A binder to this site on the DUF3168 domain-containing protein faces a mixed chemical problem. Strands expose hydrophobic and aromatic side chains among glutamates, and the neighboring loops add more acidic groups. Covering the nonpolar surface is generally favorable, but taking water from nearby charges carries a cost.

Target sequence: MRLETIIERTRALGLPLAKDEFRETKETPLPELPYLVYITPQDNVSKSDDGTVGVRAIQAAIELYTDKIADSSLEKDIEQKVLYDVGFNKFQETIQSEDMVQTAYEFTIYEKIRKRGQ

Starting binder, a nanobody (VHH): QWQLVESGGGLVQAGGSLRLSCTASGRGVIYNAMGWYRQTAGNEREWVAYIATEGYTKYADSVKGRFTISRDNAKNTVYLQMNSLKPEDTAVYYCAAYGGSRGYYEDPDGAASWGQGTPVTVSS

Here is the predicted structure of the unmutated complex.
Amino acid sequence: MRLETIIERTRALGLPLAKDEFRETKETPLPELPYLVYITPQDNVSKSDDGTVGVRAIQAAIELYTDKIADSSLEKDIEQKVLYDVGFNKFQETIQSEDMVQTAYEFTIYEKIRKRGQ
Amino acid sequence: QWQLVESGGGLVQAGGSLRLSCTASGRGVIYNAMGWYRQTAGNEREWVAYIATEGYTKYADSVKGRFTISRDNAKNTVYLQMNSLKPEDTAVYYCAAYGGSRGYYEDPDGAASWGQGTPVTVSS
């Protein structure tokens, strides 16, 4: 599976979506809640080496931001429409200074490494 | 639920160097933007440095060229390398984890979690 497939499924939810962060400026306020962020950290790729077929392990995350009350309907949408075939760890945390809840899904995508000419 | 613990502070002569560490538990630093702040008595916390999840770094003008933020995801640790220290760098230094996406990482209200602080004293 490719990470882009997960990103496309996430985008299809129809909420505001940014890579890594929304950047708030005087001209560009943050979108209204709820919104989504996908995280692609630096050095998030490792390889397994079995000598015949390489596998790339890519660490990523999806973050759902909601009002001060968690949204179980949106959580189910992510779990059933985006990450239904991917193992994930789920964390939920209140961000007091922002009056919002972060629900984070941390996961790994395993991609086959193709040889040149494939 | 983050737990952030700073270490590496102490007394150093002007022109010297220190490396501060911030070790996280509960969650991985790999998935979060991280920052350093500092505070002197009677003043608000001042932003010092920022590192994004994709590795982009930013620094306050007062420390550019002297301080370097870095991350070791395997040790779940964020570092602040402080070189060419000056007496005005004397402060309690705090590690922060960012929740949500904010363009105002210079504003301490943008941080979701804080460590307890590590004091740094730079003697003249």

All structures and binding effects here are model predictions, not experimental findings. Numbering runs sequentially along each chain and follows no antibody scheme. Each variant is built on and compared with the current lead, initially the starting binder.

## Variant 1: positions 54 and 102

With aspartate in place of Glu54 in CDR2 and threonine in place of Arg102 in CDR3, the bottom line is much poorer predicted binding. Arg102 forms salt bridges with target Glu24 and Glu98 and rests against Leu30, while Glu54 lies near the like charge of target Asp20. Threonine gives up reach and charge, and aspartate keeps the acid. The variant has no reliable pose, and neither substitution can be singled out.

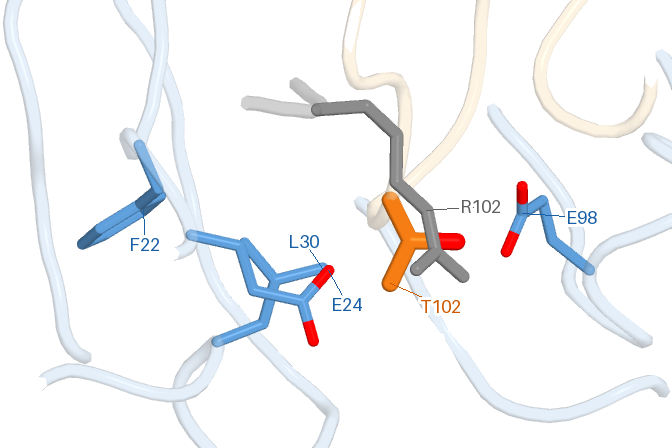
Threonine (orange) in place of Arg102 (gray), overlaid on the earlier pose with target Glu24, Leu30 and Glu98 (blue). The close-ups each come from a single predicted structure, whose polar contacts are dashed; the text follows the consensus of the predictions, so the two can differ.

## Variant 2: position 102

By the model's reckoning, serine in place of Arg102 makes a far weaker binder than the current lead. The model cannot place it confidently. Serine is probably too short to reach the target loop residues that arginine engages.

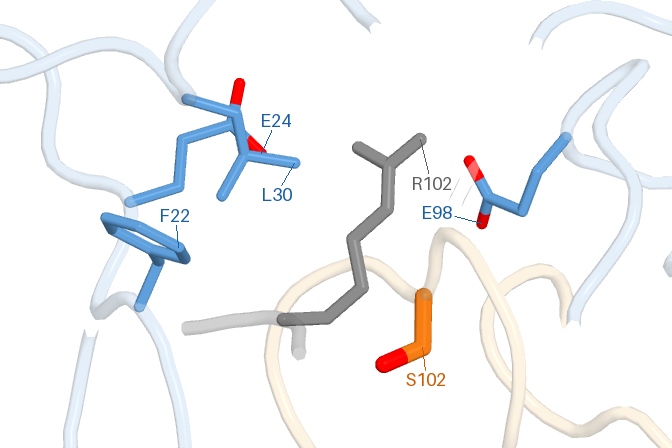
Serine in place of Arg102, overlaid on the earlier pose with target Glu24, Leu30 and Glu98.

## Variant 3: position 27

According to the prediction, the variant with lysine in place of Arg27 binds much worse. This CDR1 arginine lies against target Phe91 and bridges Glu93 and Glu106. No dependable pose emerges for lysine, but since it keeps the charge, the missing feature may be arginine's flat guanidinium group, which can span neighboring carboxylates.

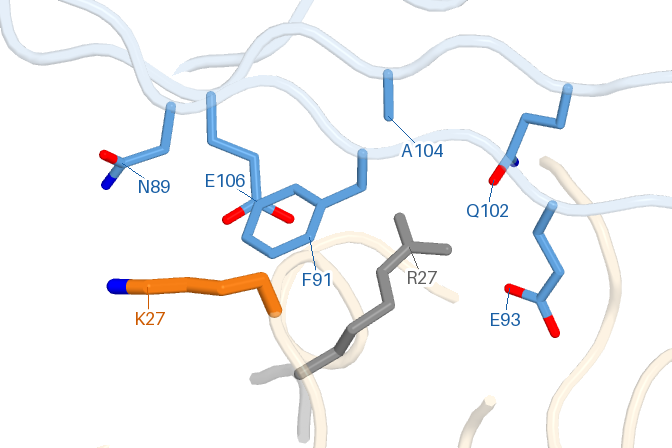
Lysine in place of Arg27, overlaid on the earlier pose with target Phe91, Glu93 and Glu106.

## Variant 4: positions 54 and 99

With tyrosine in place of Glu54 and alanine in place of Gly99, the binder is expected to bind better. Tyrosine removes the negative charge beside target Asp20, lies against Asp20 and Glu21, and hydrogen-bonds to Glu21. In CDR3, Gly99 only grazes target Tyr65 and Ile95, whereas alanine meets Glu93 and Ile95 and bonds through its backbone to Gln102.

Elsewhere, binder Gln1 gains a hydrogen bond to target Glu93, and binder Thr53 loses its bond to target Asp20. Charge relief and added packing could both contribute. This variant becomes the current lead.

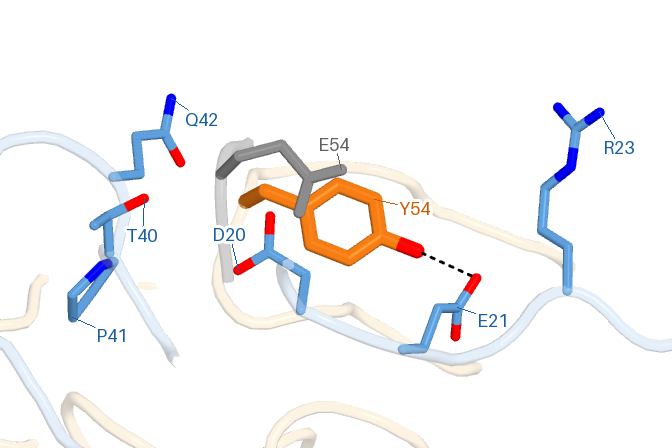
Tyrosine in place of Glu54, with target Asp20, Glu21 and Arg23.

## Variant 5: position 31

What arginine in place of Tyr31 does to predicted binding is weaken it sharply. This CDR1 ring covers target Pro41, Gln59, Ala60, Ala61 and Glu106. The arginine variant finds no convincing pose, perhaps because a flexible, charged chain suits this largely uncharged patch poorly, even with a glutamate nearby.

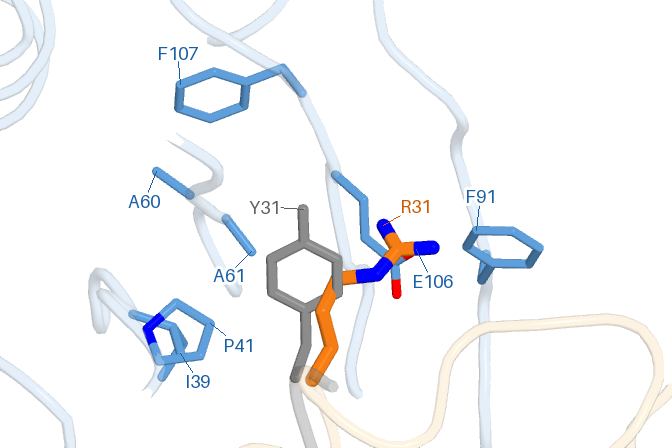
Arginine in place of Tyr31, overlaid on the earlier pose with target Pro41, Ala60, Ala61 and Glu106.

## Variant 6: position 99

For valine in place of Ala99, the bottom line is improved predicted binding. Alanine touches target Glu93 and Ile95 and makes a backbone hydrogen bond to Gln102. Valine packs against Ile95 and Gln102, plausibly covering them better with its branched side chain. Binder Tyr31 also gains contact with target Ile39 and a hydrogen bond to the Ala60 backbone, while binder Ser101 bonds to target Tyr35. Valine is carried forward.

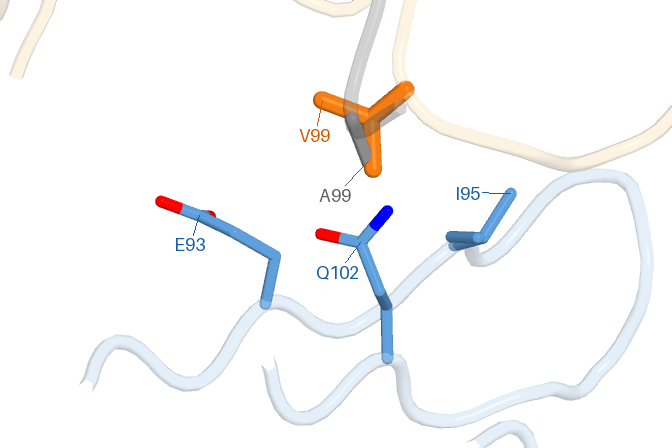
Valine in place of Ala99, with target Glu93, Ile95 and Gln102.

## Variant 7: position 53

By the model's reckoning, serine in place of Thr53 gives a stronger binder. This CDR2 position loses its packing against target Ile39 but keeps its backbone-to-backbone hydrogen bond with Gln42. The binder's framework Arg71 now rests on target Gln42, and its Val99 on target Glu93. Dropping a methyl group may let the surfaces settle together. Serine joins the current lead.

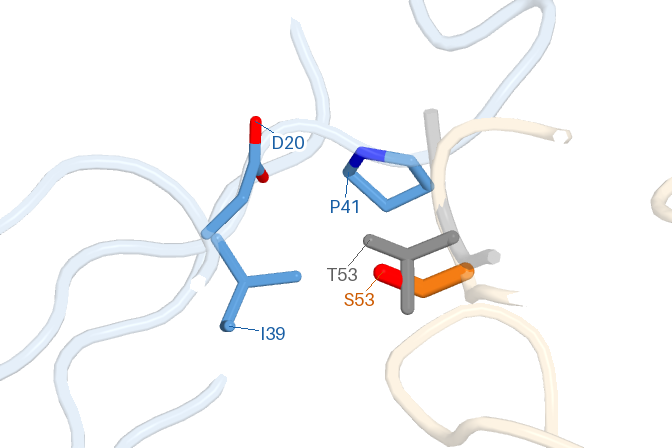
Serine in place of Thr53, with target Asp20, Ile39 and Pro41.

## Variant 8: position 30

With leucine in place of Ile30 in CDR1, the binder is expected to bind far worse. Both isomers touch target Pro41 and Gln59, so the local contacts do not explain the loss. The effect may be indirect: binder Tyr31 leaves target Ile39 and binder Ser101 leaves target Tyr35, although other contacts form.

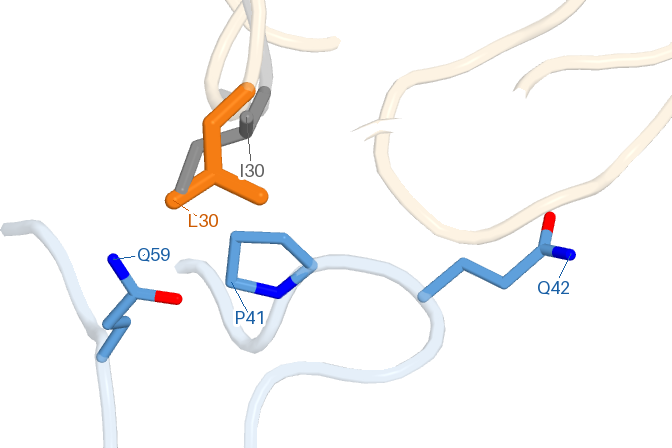
Leucine in place of Ile30, with target Pro41, Gln42 and Gln59.

## Variant 9: position 102

According to the prediction, the variant with lysine in place of Arg102 binds about as well as the current lead. Lysine keeps the contact with target Leu30 but loses the packing and salt bridge with Glu98. Set beside the serine result, this suggests that reach matters more than that salt bridge. The lead keeps arginine.

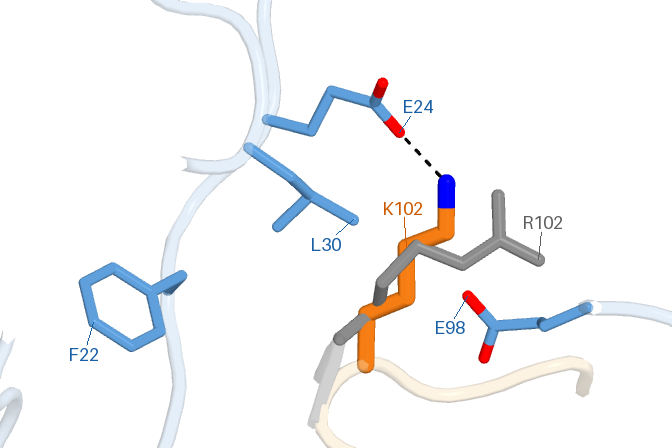
Lysine in place of Arg102, with target Glu24, Leu30 and Glu98.

## Variant 10: positions 101 and 102

The joint effect of asparagine in place of Ser101 and histidine in place of Arg102 is to strengthen predicted binding. Ser101 hydrogen-bonds to target Phe22, Tyr35 and Tyr65, whereas asparagine bonds to the Asp20 backbone and touches Glu21. Histidine stays against target Glu98 without the salt bridge and exchanges Leu30 for Met100. This stretch of CDR3 appears to find a different fit, for which neither substitution can be credited alone. Both are carried forward.

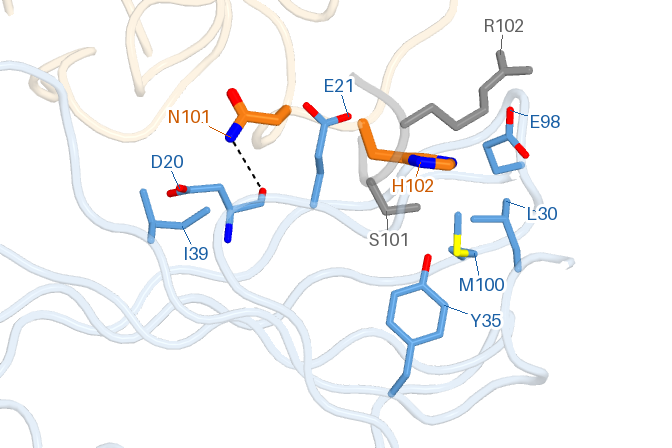
Asparagine and histidine in place of Ser101 and Arg102, with the old binder overlaid on the new pose near target Asp20, Glu21, Glu98 and Met100.

## Variant 11: positions 100 and 102

For tryptophan in place of Gly100 and glutamate in place of His102, the bottom line is much poorer predicted binding. Gly100 only brushes target Glu63, Tyr65 and Gln102, while His102 lies on target Glu98 and Met100. No reliable pose shows the cause, but tryptophan may not fit, and glutamate may repel target Glu98.

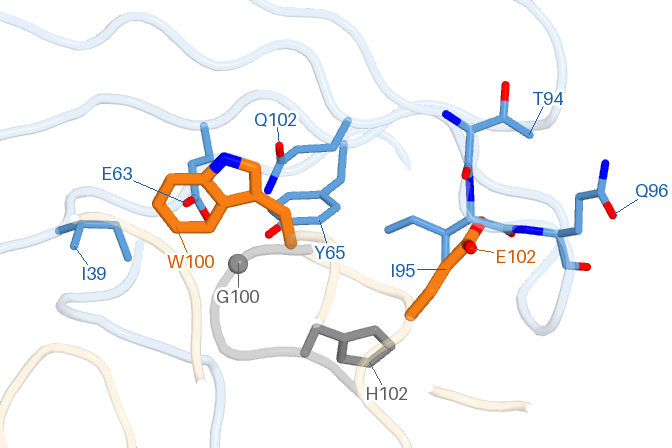
Tryptophan and glutamate in place of Gly100 and His102, overlaid on the earlier pose with target Glu63, Tyr65, Ile95 and Gln102.

## Variant 12: positions 30 and 31

By the model's reckoning, serine in place of Ile30 with asparagine in place of Tyr31 makes a far weaker binder. The original pair covers the target around Ile39, Pro41, Gln59 and Ala61. The variant cannot be confidently placed, presumably because small polar side chains supply too little packing surface.

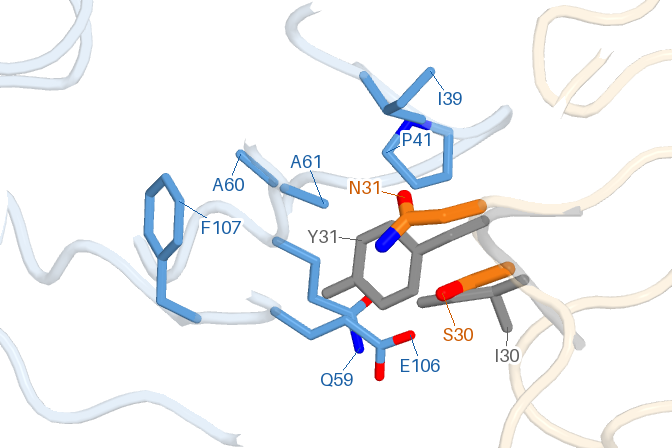
Serine and asparagine in place of Ile30 and Tyr31, overlaid on the earlier pose with target Ile39, Pro41, Gln59 and Ala61.

## Variant 13: position 31

According to the prediction, the variant with only asparagine in place of Tyr31 binds much worse. Asparagine still touches target Ile39 and Ala61 but loses Pro41, Gln59, Glu106 and Ala60, including the hydrogen bond to the Ala60 backbone. Binder Arg71 also parts from target Gln42. Together with the arginine result, this points to the value of a broad ring here.

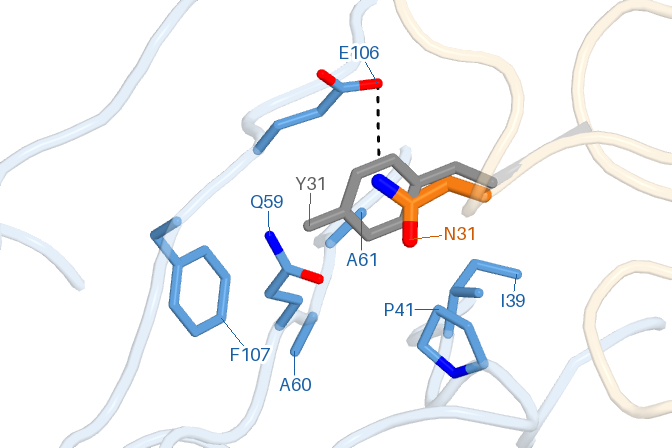
Asparagine in place of Tyr31, with target Ile39, Pro41, Ala60, Ala61 and Glu106.

## Variant 14: positions 30 and 100

With leucine in place of Ile30 and asparagine in place of Gly100, the binder is expected to bind worse. Leucine retains target Pro41 and Gln59, and asparagine rests on target Tyr65, which glycine hardly reaches. Binder Val99 gains a backbone hydrogen bond to target Gln102, while binder Arg71 loses its own to target Gln42. Since leucine is unfavorable alone, the loss need not come from asparagine.

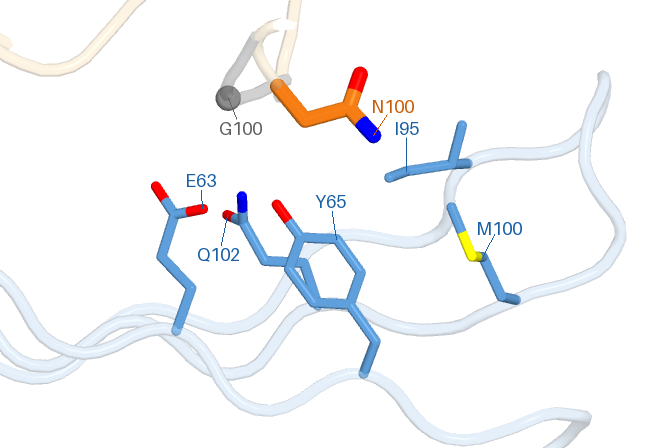
Asparagine in place of Gly100, with target Glu63, Tyr65 and Gln102.

## Variant 15: positions 30 and 99

What serine in place of Ile30 and glutamine in place of Val99 do to predicted binding is weaken it greatly. Ile30 sits against target Pro41 and Gln59, and Val99 against target Glu93, Ile95 and Gln102. The variant has no trustworthy pose. Each substitution trades a branched hydrocarbon for a polar group, so lost nonpolar packing at either site could be responsible.

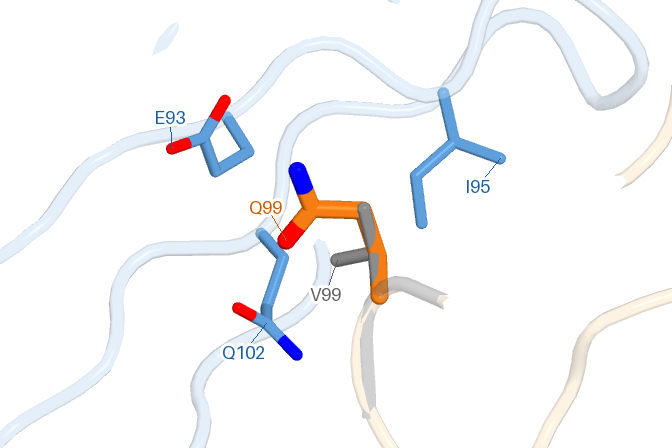
Glutamine in place of Val99, overlaid on the earlier pose with target Glu93, Ile95 and Gln102.

## Variant 16: positions 54 and 99

For aspartate in place of Tyr54 and glutamine in place of Val99, the predicted result is far poorer binding. Aspartate gives up tyrosine's hydrogen bonds to target Glu21 and Arg23 and puts a negative charge back beside Asp20. Glutamine keeps target Glu93 and Ile95 but loses Gln102, and binder Arg27 loses its salt bridge to target Glu93. Repulsion and disturbed packing may both play a part.

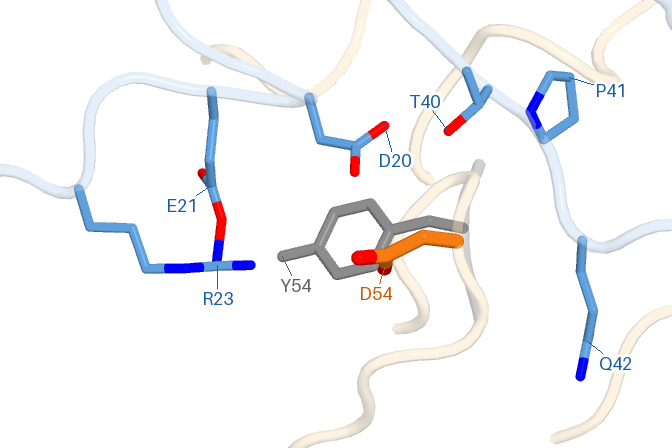
Aspartate in place of Tyr54, with target Asp20, Glu21 and Arg23.

## Variant 17: positions 27 and 30

By the model's reckoning, lysine in place of Arg27 with valine in place of Ile30 gives a much weaker binder. Lysine stays on target Phe91 but bridges neither Glu93 nor Glu106, and valine reaches target Pro41 but not Gln59. The missing salt bridges fit the earlier lysine result at position 27, though valine's share is unknown.

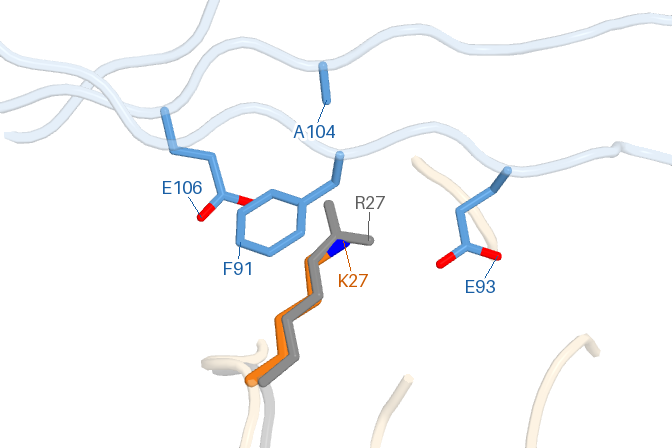
Lysine in place of Arg27, with target Phe91, Glu93 and Glu106.

## The resulting design

The best design overall is variant 10, which differs from the start at Ser53, Tyr54, Val99, Asn101 and His102. It is predicted to bind far better than the starting binder, with a confidently modelled interface.

Final sequence: QWQLVESGGGLVQAGGSLRLSCTASGRGVIYNAMGWYRQTAGNEREWVAYIASYGYTKYADSVKGRFTISRDNAKNTVYLQMNSLKPEDTAVYYCAAYVGNHGYYEDPDGAASWGQGTPVTVSS

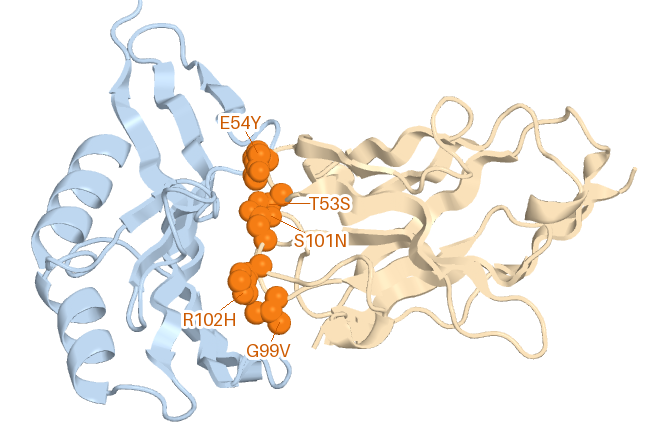
The final complex, with the target pale blue, the binder pale orange and side chains that differ from the start as orange spheres.

## What this target wants

In CDR1, the predictions favor arginine at 27 to bridge target Glu93 and Glu106, isoleucine at 30 against target Pro41 and Gln59, and tyrosine at 31 across the patch around target Ala60 and Ala61. In CDR2, they favor a small serine at 53, backbone-paired with target Gln42, and an uncharged, hydrogen-bonding tyrosine at 54 beside target Asp20 and Glu21, although that tyrosine is never tested alone. In CDR3, they favor compact, nonpolar valine at 99 against target Ile95, and asparagine at 101 paired with histidine at 102.

The predictions argue against lysine at 27, leucine at 30, losing the ring at 31 and a very short side chain at 102. Combined substitutions also cast doubt on acids at 54 or 102, polar residues at 30 or 99, and great bulk at 100. Despite this target's many acidic groups, side-chain shape and placement appear to count for more than positive charge alone.